# Nanobody design against a Bacteroidota sorting-domain protein

The target was a secretion system C-terminal sorting domain-containing protein from unclassified Bacteroidota.

Target sequence: MKYKGNILVRQKLIALDVFPNPATTQVSFVLPEHQANTGHQALLRIFDLSGKQMAQIQVRDGKAVWNCGTIKPGLYVYSTALNGQKITGKIVVKQ

Starting nanobody, numbered sequentially along the chain: QVQLVESGGGLVQPGRSLRLSCAASGYDISDSLMAWYRQAPGKQRELVASITSDGDTYYADSVKGRFTISRDNGKNTVYLQMNSLKPEDTAVYYCNVDFGDYWGQGTQVTVSS

The predicted pose of the binder on its target:
Amino acid sequence: MKYKGNILVRQKLIALDVFPNPATTQVSFVLPEHQANTGHQALLRIFDLSGKQMAQIQVRDGKAVWNCGTIKPGLYVYSTALNGQKITGKIVVKQ
Amino acid sequence: QVQLVESGGGLVQPGRSLRLSCAASGYDISDSLMAWYRQAPGKQRELVASITSDGDTYYADSVKGRFTISRDNGKNTVYLQMNSLKPEDTAVYYCNVDFGDYWGQGTQVTVSS
């Protein structure tokens, strides 16, 4: 845990591997095996920058796949909560 | 506990400027997308602007060229600079994190002669 100003915040403890990025047909979201907790499930959401939800995907056994082959090329953001820590990032979709 | 506190609203004449602030607490916004929404009476809440952690921005067509979203991660704060304000910009303005479920109470902006 660390402070930012007078705010207590949790440090990011989870490495999520997101590939390929840029993507053309699909994106894999993978925790390293030593960080993938057995039986834990999480929900991963993907949005464009205008706030439209593009997908909602269950993370199972530390893995999720987003099929983006029909998705308009552009910049997207993902968000999920794993082991109580929020994990977010960007995805570039190309043709 | 995530808290988002909007400030900087007020009553202004058309053509004037306001700068809104959203201070976050209980959450480090550095890696998050931040967004401003607005809701006028009788209308649906609409996205005004968003900014990614890397500074990529989006603006609704109605505000492009007049509004600028920015962030200061060191202060855990996001801003909306609103120039050339119009009566149509009258609304309660809310900030939001990652298009999620947390909302502040909002700040009223009224643009009237």

All structures and changes in binding were computed, not measured.

## The CDR2 and CDR3 contacts

The first variant combined T52→V + D54→E + Y58→M + F99→Y. In the binder's CDR2, T52 had touched target L49, D54 had formed a salt bridge with K90, and Y58 had lain against L49 and S50. In CDR3, F99 had contacted target F47, L49, G51 and V77. Computed binding fell sharply. No reliable pose emerged, and no single mutation could be blamed.

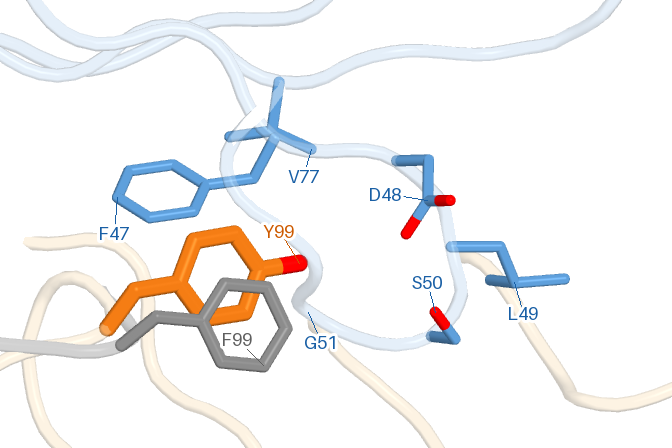
F99→Y beside target F47, L49, G51 and V77, with the old side chain gray, the new one orange and the target blue. The close-ups each come from a single predicted structure, whose polar contacts are dashed; the text counts only contacts that most of the models share.

F99→L changed only the ring on that largely hydrophobic target patch. It was a much poorer predicted binder, with no dependable pose. Leucine is also nonpolar, so the patch probably needed the size or flat face of phenylalanine.

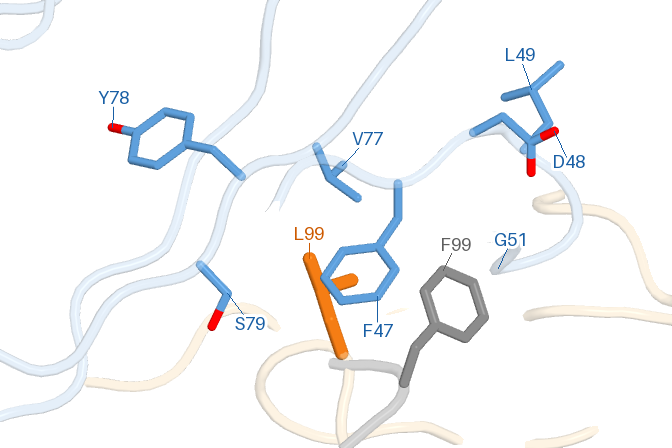
F99→L near target F47, L49, G51 and V77.

S50→N replaced a binder CDR2 serine that hydrogen-bonded to the backbone of target L49. The mutation was computed to be unfavorable and left the pose uncertain. Asparagine can hydrogen-bond too, but may have been too long for this gap.

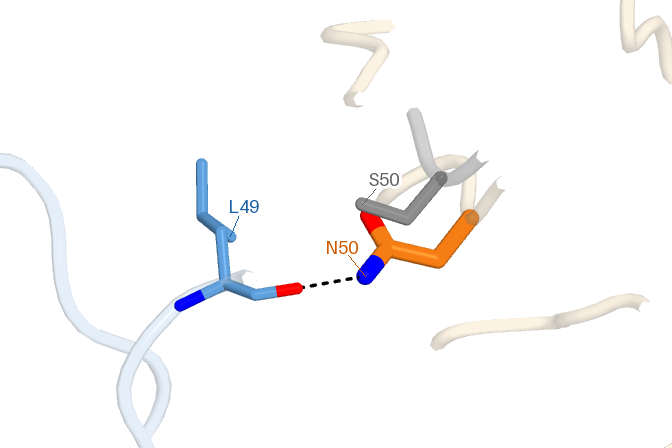
Binder S50→N beside target L49.

F99→I put a branched side chain in place of the ring on target F47, L49, G51 and V77. The predicted loss was large, and no clear pose remained. As with leucine, hydrophobicity alone seemed insufficient.

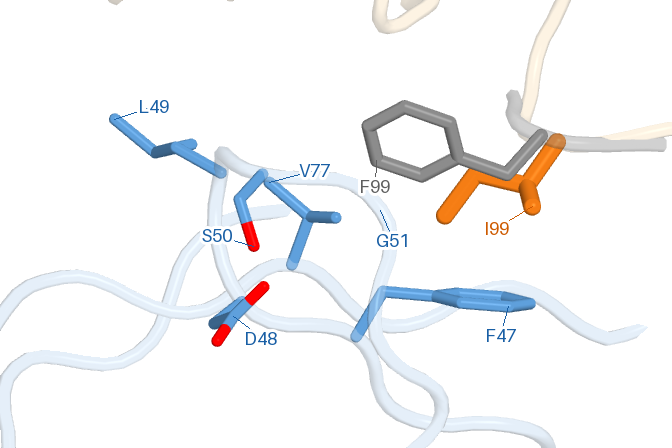
F99→I laid onto the earlier pose, near target F47, L49, G51 and V77.

## CDR1 and the target's strands

S32→L, still on the starting design, enlarged a CDR1 residue that only grazed target T88. Computed binding went up, making this the best design so far. Leucine rested against target K86, while binder D98 gained hydrogen bonds to S79 and T88, and binder D31 lost its backbone bond to T88. The larger nonpolar side chain probably filled space that serine had left open.

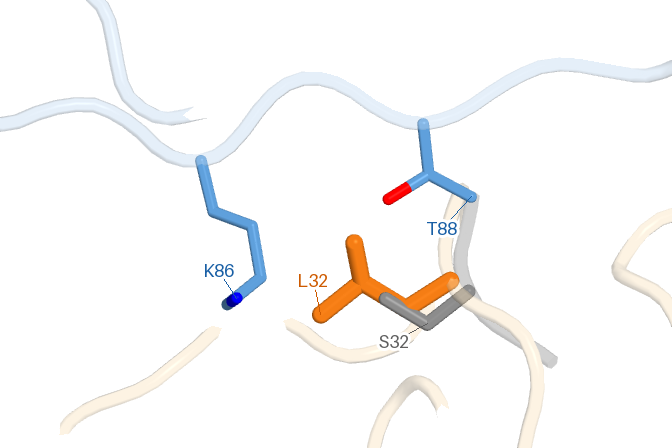
S32→L beside target K86 and T88.

L33→W was added next, at a CDR1 position that touched target V77. It brought a predicted gain and was kept. The pose shifted, with tryptophan lying against target G51 and hydrogen-bonding to the L49 backbone. Binder D31 regained its bond to T88, while D98 lost its hold there. Tryptophan likely suited the site because it offers both an NH donor and a broad ring that can lie close to a glycine.

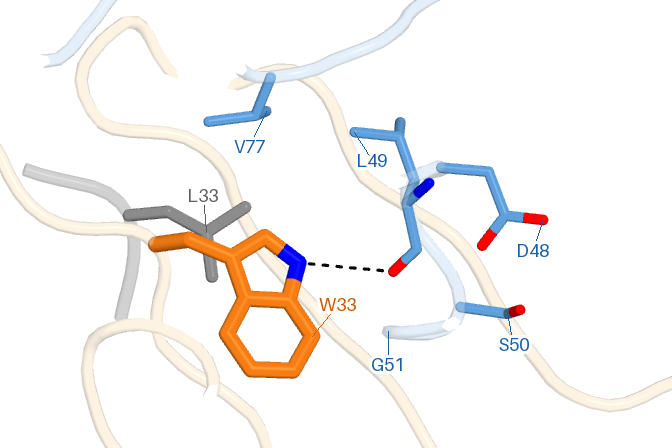
L33→W near target L49, G51 and V77.

D31→Y + L32→V + D98→K + F99→R altered two loops together. Binder D31 had made a backbone bond to target T88, L32 had by now only brushed K86 and T88, D98 had bonded to S79 and paired with K86, and F99 had covered F47, G51 and V77. This variant was expected to hurt badly and had no reliable pose. A positive charge facing K86 and another on the hydrophobic patch were plausible causes, though neither was tested alone.

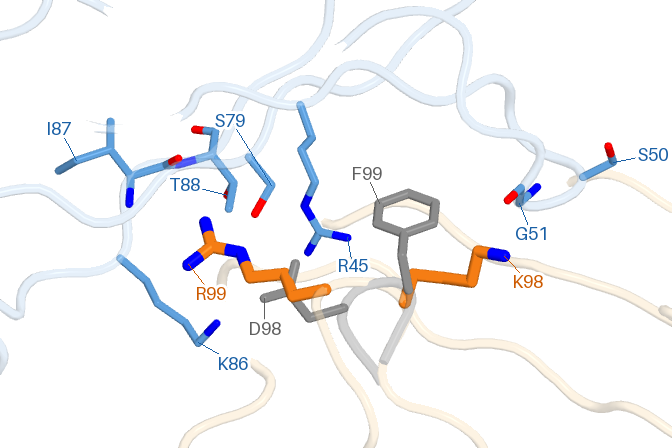
F99→R and D98→K laid onto the earlier pose, near target R45, G51, S79, K86 and T88.

Y27→E replaced a CDR1 ring that leaned on target K86. Computed binding was essentially unchanged, so the mutation was not adopted. Glutamate kept the contact and added a salt bridge to K86, and binder D28 paired with target K4. Exposed charge pairs often yield little, since water already solvates both partners well.

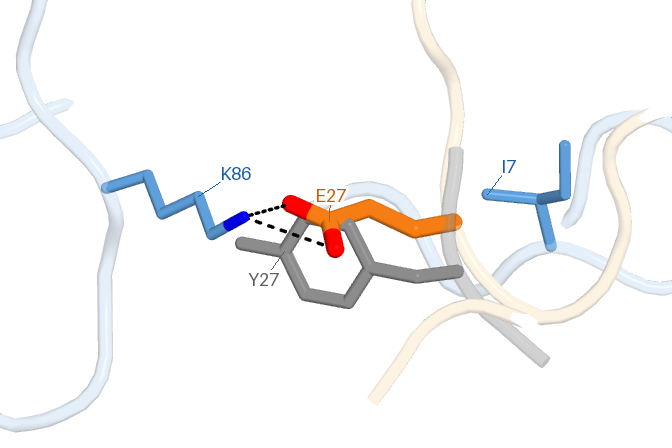
Y27→E near target I7 and K86.

L32→F enlarged the binder residue that lightly touched target K86 and T88. The prediction hardly moved, and leucine stayed. The ring packed against both residues, and binder D31 and D101 formed salt bridges with target K12 and K86 respectively, but D31 lost its backbone bond to T88. These changes may have offset one another.

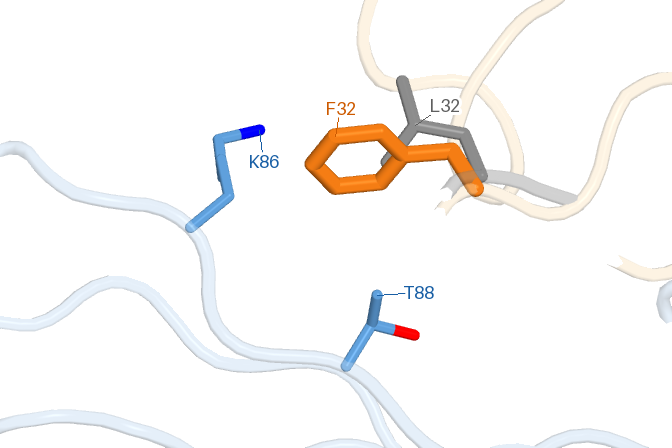
L32→F beside target K86 and T88.

## The target's L49 loop

W33→T removed the binder ring that covered target G51 and bonded to the L49 backbone. It gave a poorer predicted binder. In a shifted pose, threonine touched target V77 instead, and the salt bridge from binder D98 to K86 disappeared. Like the original leucine, threonine apparently could not supply tryptophan's reach to the loop.

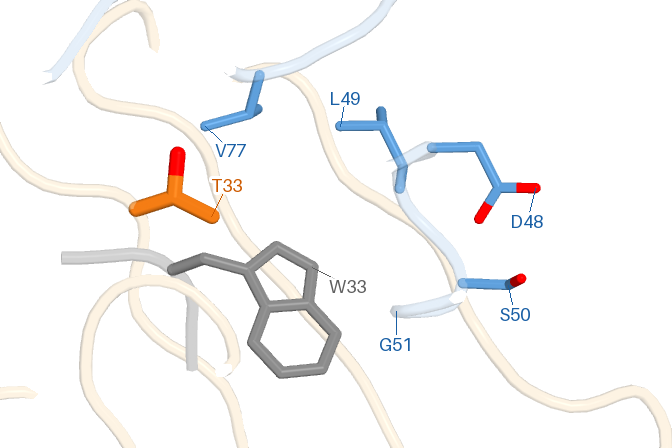
W33→T near target L49, G51 and V77.

S50→I exchanged the binder hydroxyl that bonded to the target L49 backbone for a nonpolar branch. Computed binding dropped steeply, and no pose could be trusted. Together with the asparagine result, this suggested a tight site needing a small hydrogen-bonding residue.

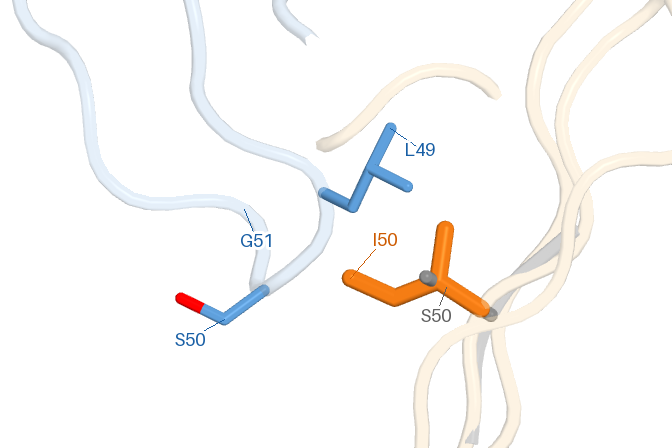
Binder S50→I laid onto the earlier pose, near target L49, S50 and G51.

## CDR1 and the surrounding contacts

Y27→E + S30→Y + D31→I + Y58→F was built on the design carrying L32 and W33. Binder Y27 had touched target K86, S30 had no stable partner, D31 had made its backbone bond to T88, and Y58 had lain on L49 and S50. The combination was computed to be favorable and became the best design so far.

The pose moved again. Binder Y30 reached target Q11, F58 kept the tyrosine's contacts, and E27 and I31 made no lasting ones. Binder L32, though not mutated, now settled against target V77, T88, G89 and K90. That closer packing may explain the gain, but no one mutation could be credited.

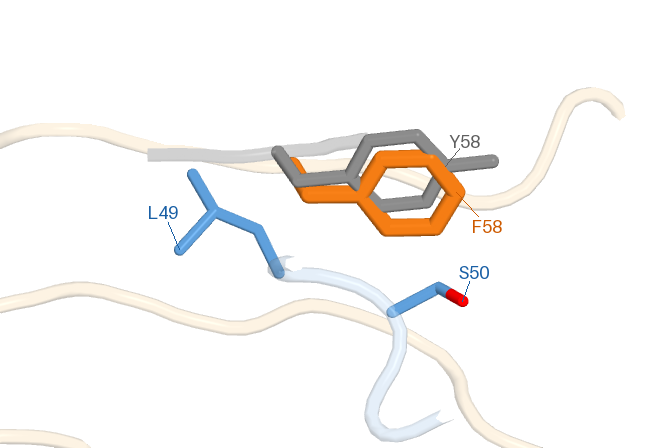
Y58→F beside target L49 and S50.

L32→S restored the original serine where binder leucine now contacted target V77, T88, G89 and K90. The result was a predicted loss. Serine hydrogen-bonded to T88 but gave up the packing, supporting the idea that nonpolar bulk mattered more here than a polar bond.

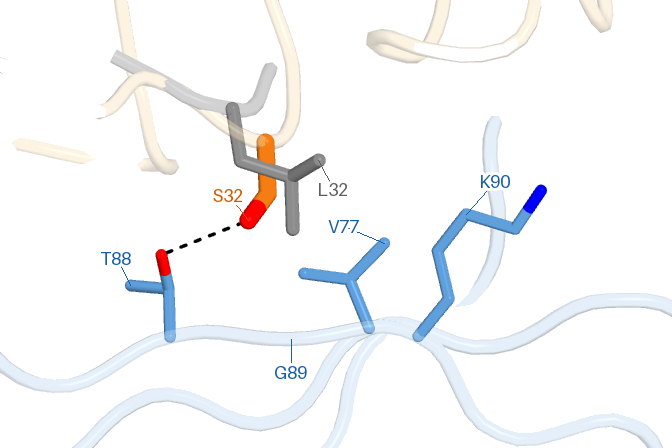
L32→S near target V77, T88, G89 and K90.

D56→E lengthened a CDR2 side chain that touched target L75 and formed a salt bridge with K90. It was computed to be neutral, and aspartate was retained. Glutamate made the same contacts, perhaps because the flexible lysine could accommodate either length.

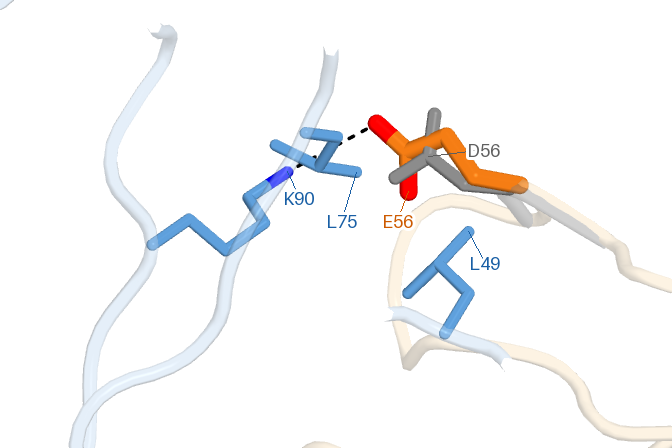
D56→E near target L49, L75 and K90.

F99→V shrank the CDR3 residue lying on target F47, G51 and V77. Computed binding went down. Valine kept the F47 contact and made a backbone hydrogen bond to target R45, but no longer reached G51 or V77. Unlike the earlier aliphatic variants, this one held a pose, possibly because the rest of the interface had improved. The ring still appeared to cover the patch best.

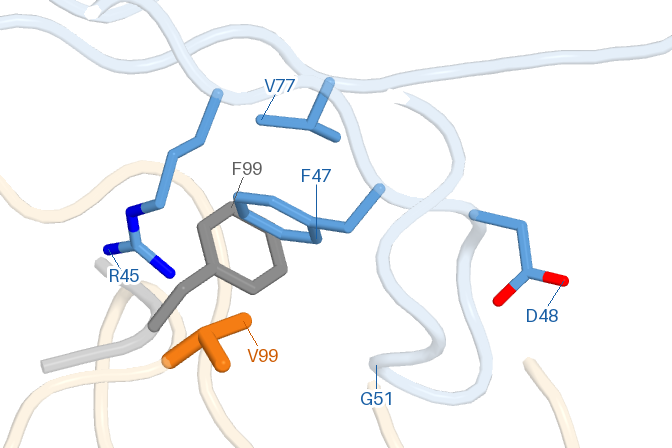
F99→V near target R45, F47, G51 and V77.

G26→K changed a CDR1 residue with no persistent target contact. It was expected neither to help nor to hurt, and was not kept. Lysine also found no partner, which probably explained the indifference.

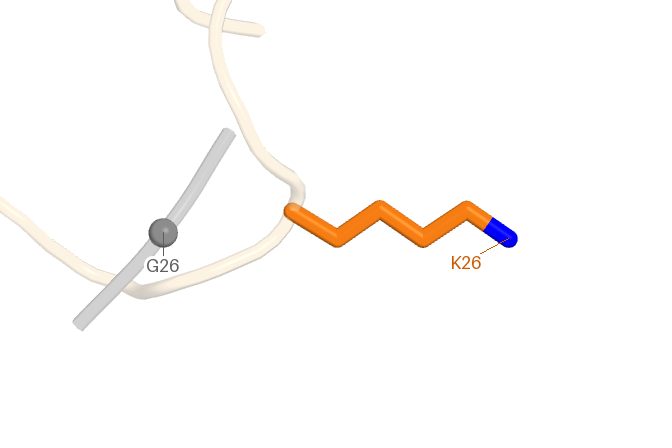
G26→K, with the old binder laid onto the new pose and no target residue close enough to draw.

## What the target wants

The best design overall carried Y27→E + S30→Y + D31→I + S32→L + L33→W + Y58→F. It was a far better predicted binder than the start, with a confidently modelled interface.

Final sequence: QVQLVESGGGLVQPGRSLRLSCAASGEDIYILWMAWYRQAPGKQRELVASITSDGDTFYADSVKGRFTISRDNGKNTVYLQMNSLKPEDTAVYYCNVDFGDYWGQGTQVTVSS

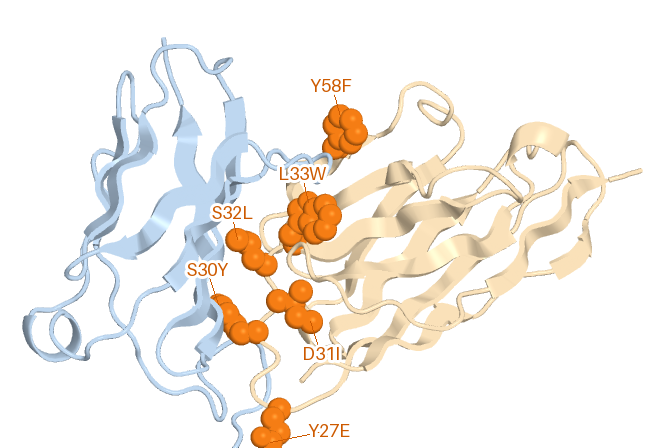
The final complex, with the target pale blue, the binder pale orange and the mutated side chains as orange spheres.

The predictions favored phenylalanine at binder position 99, covering target F47, G51 and V77, and a sizeable nonpolar residue at 32, with leucine lying across target V77, T88, G89 and K90. They also favored two hydrogen bonds to the target L49 backbone, one from tryptophan at 33 and one from a small serine at 50.

Around this core, binder F58 lay on target L49 and S50, Y30 touched Q11, acidic residues at 54 and 56 paired with K90, and D98 met K86. The individual value of these contacts was not established.

The predictions argued against aliphatic replacements at 99, smaller residues at 33, serine at 32 and larger residues at 50. Extra salt bridges at the rim brought no clear computed benefit.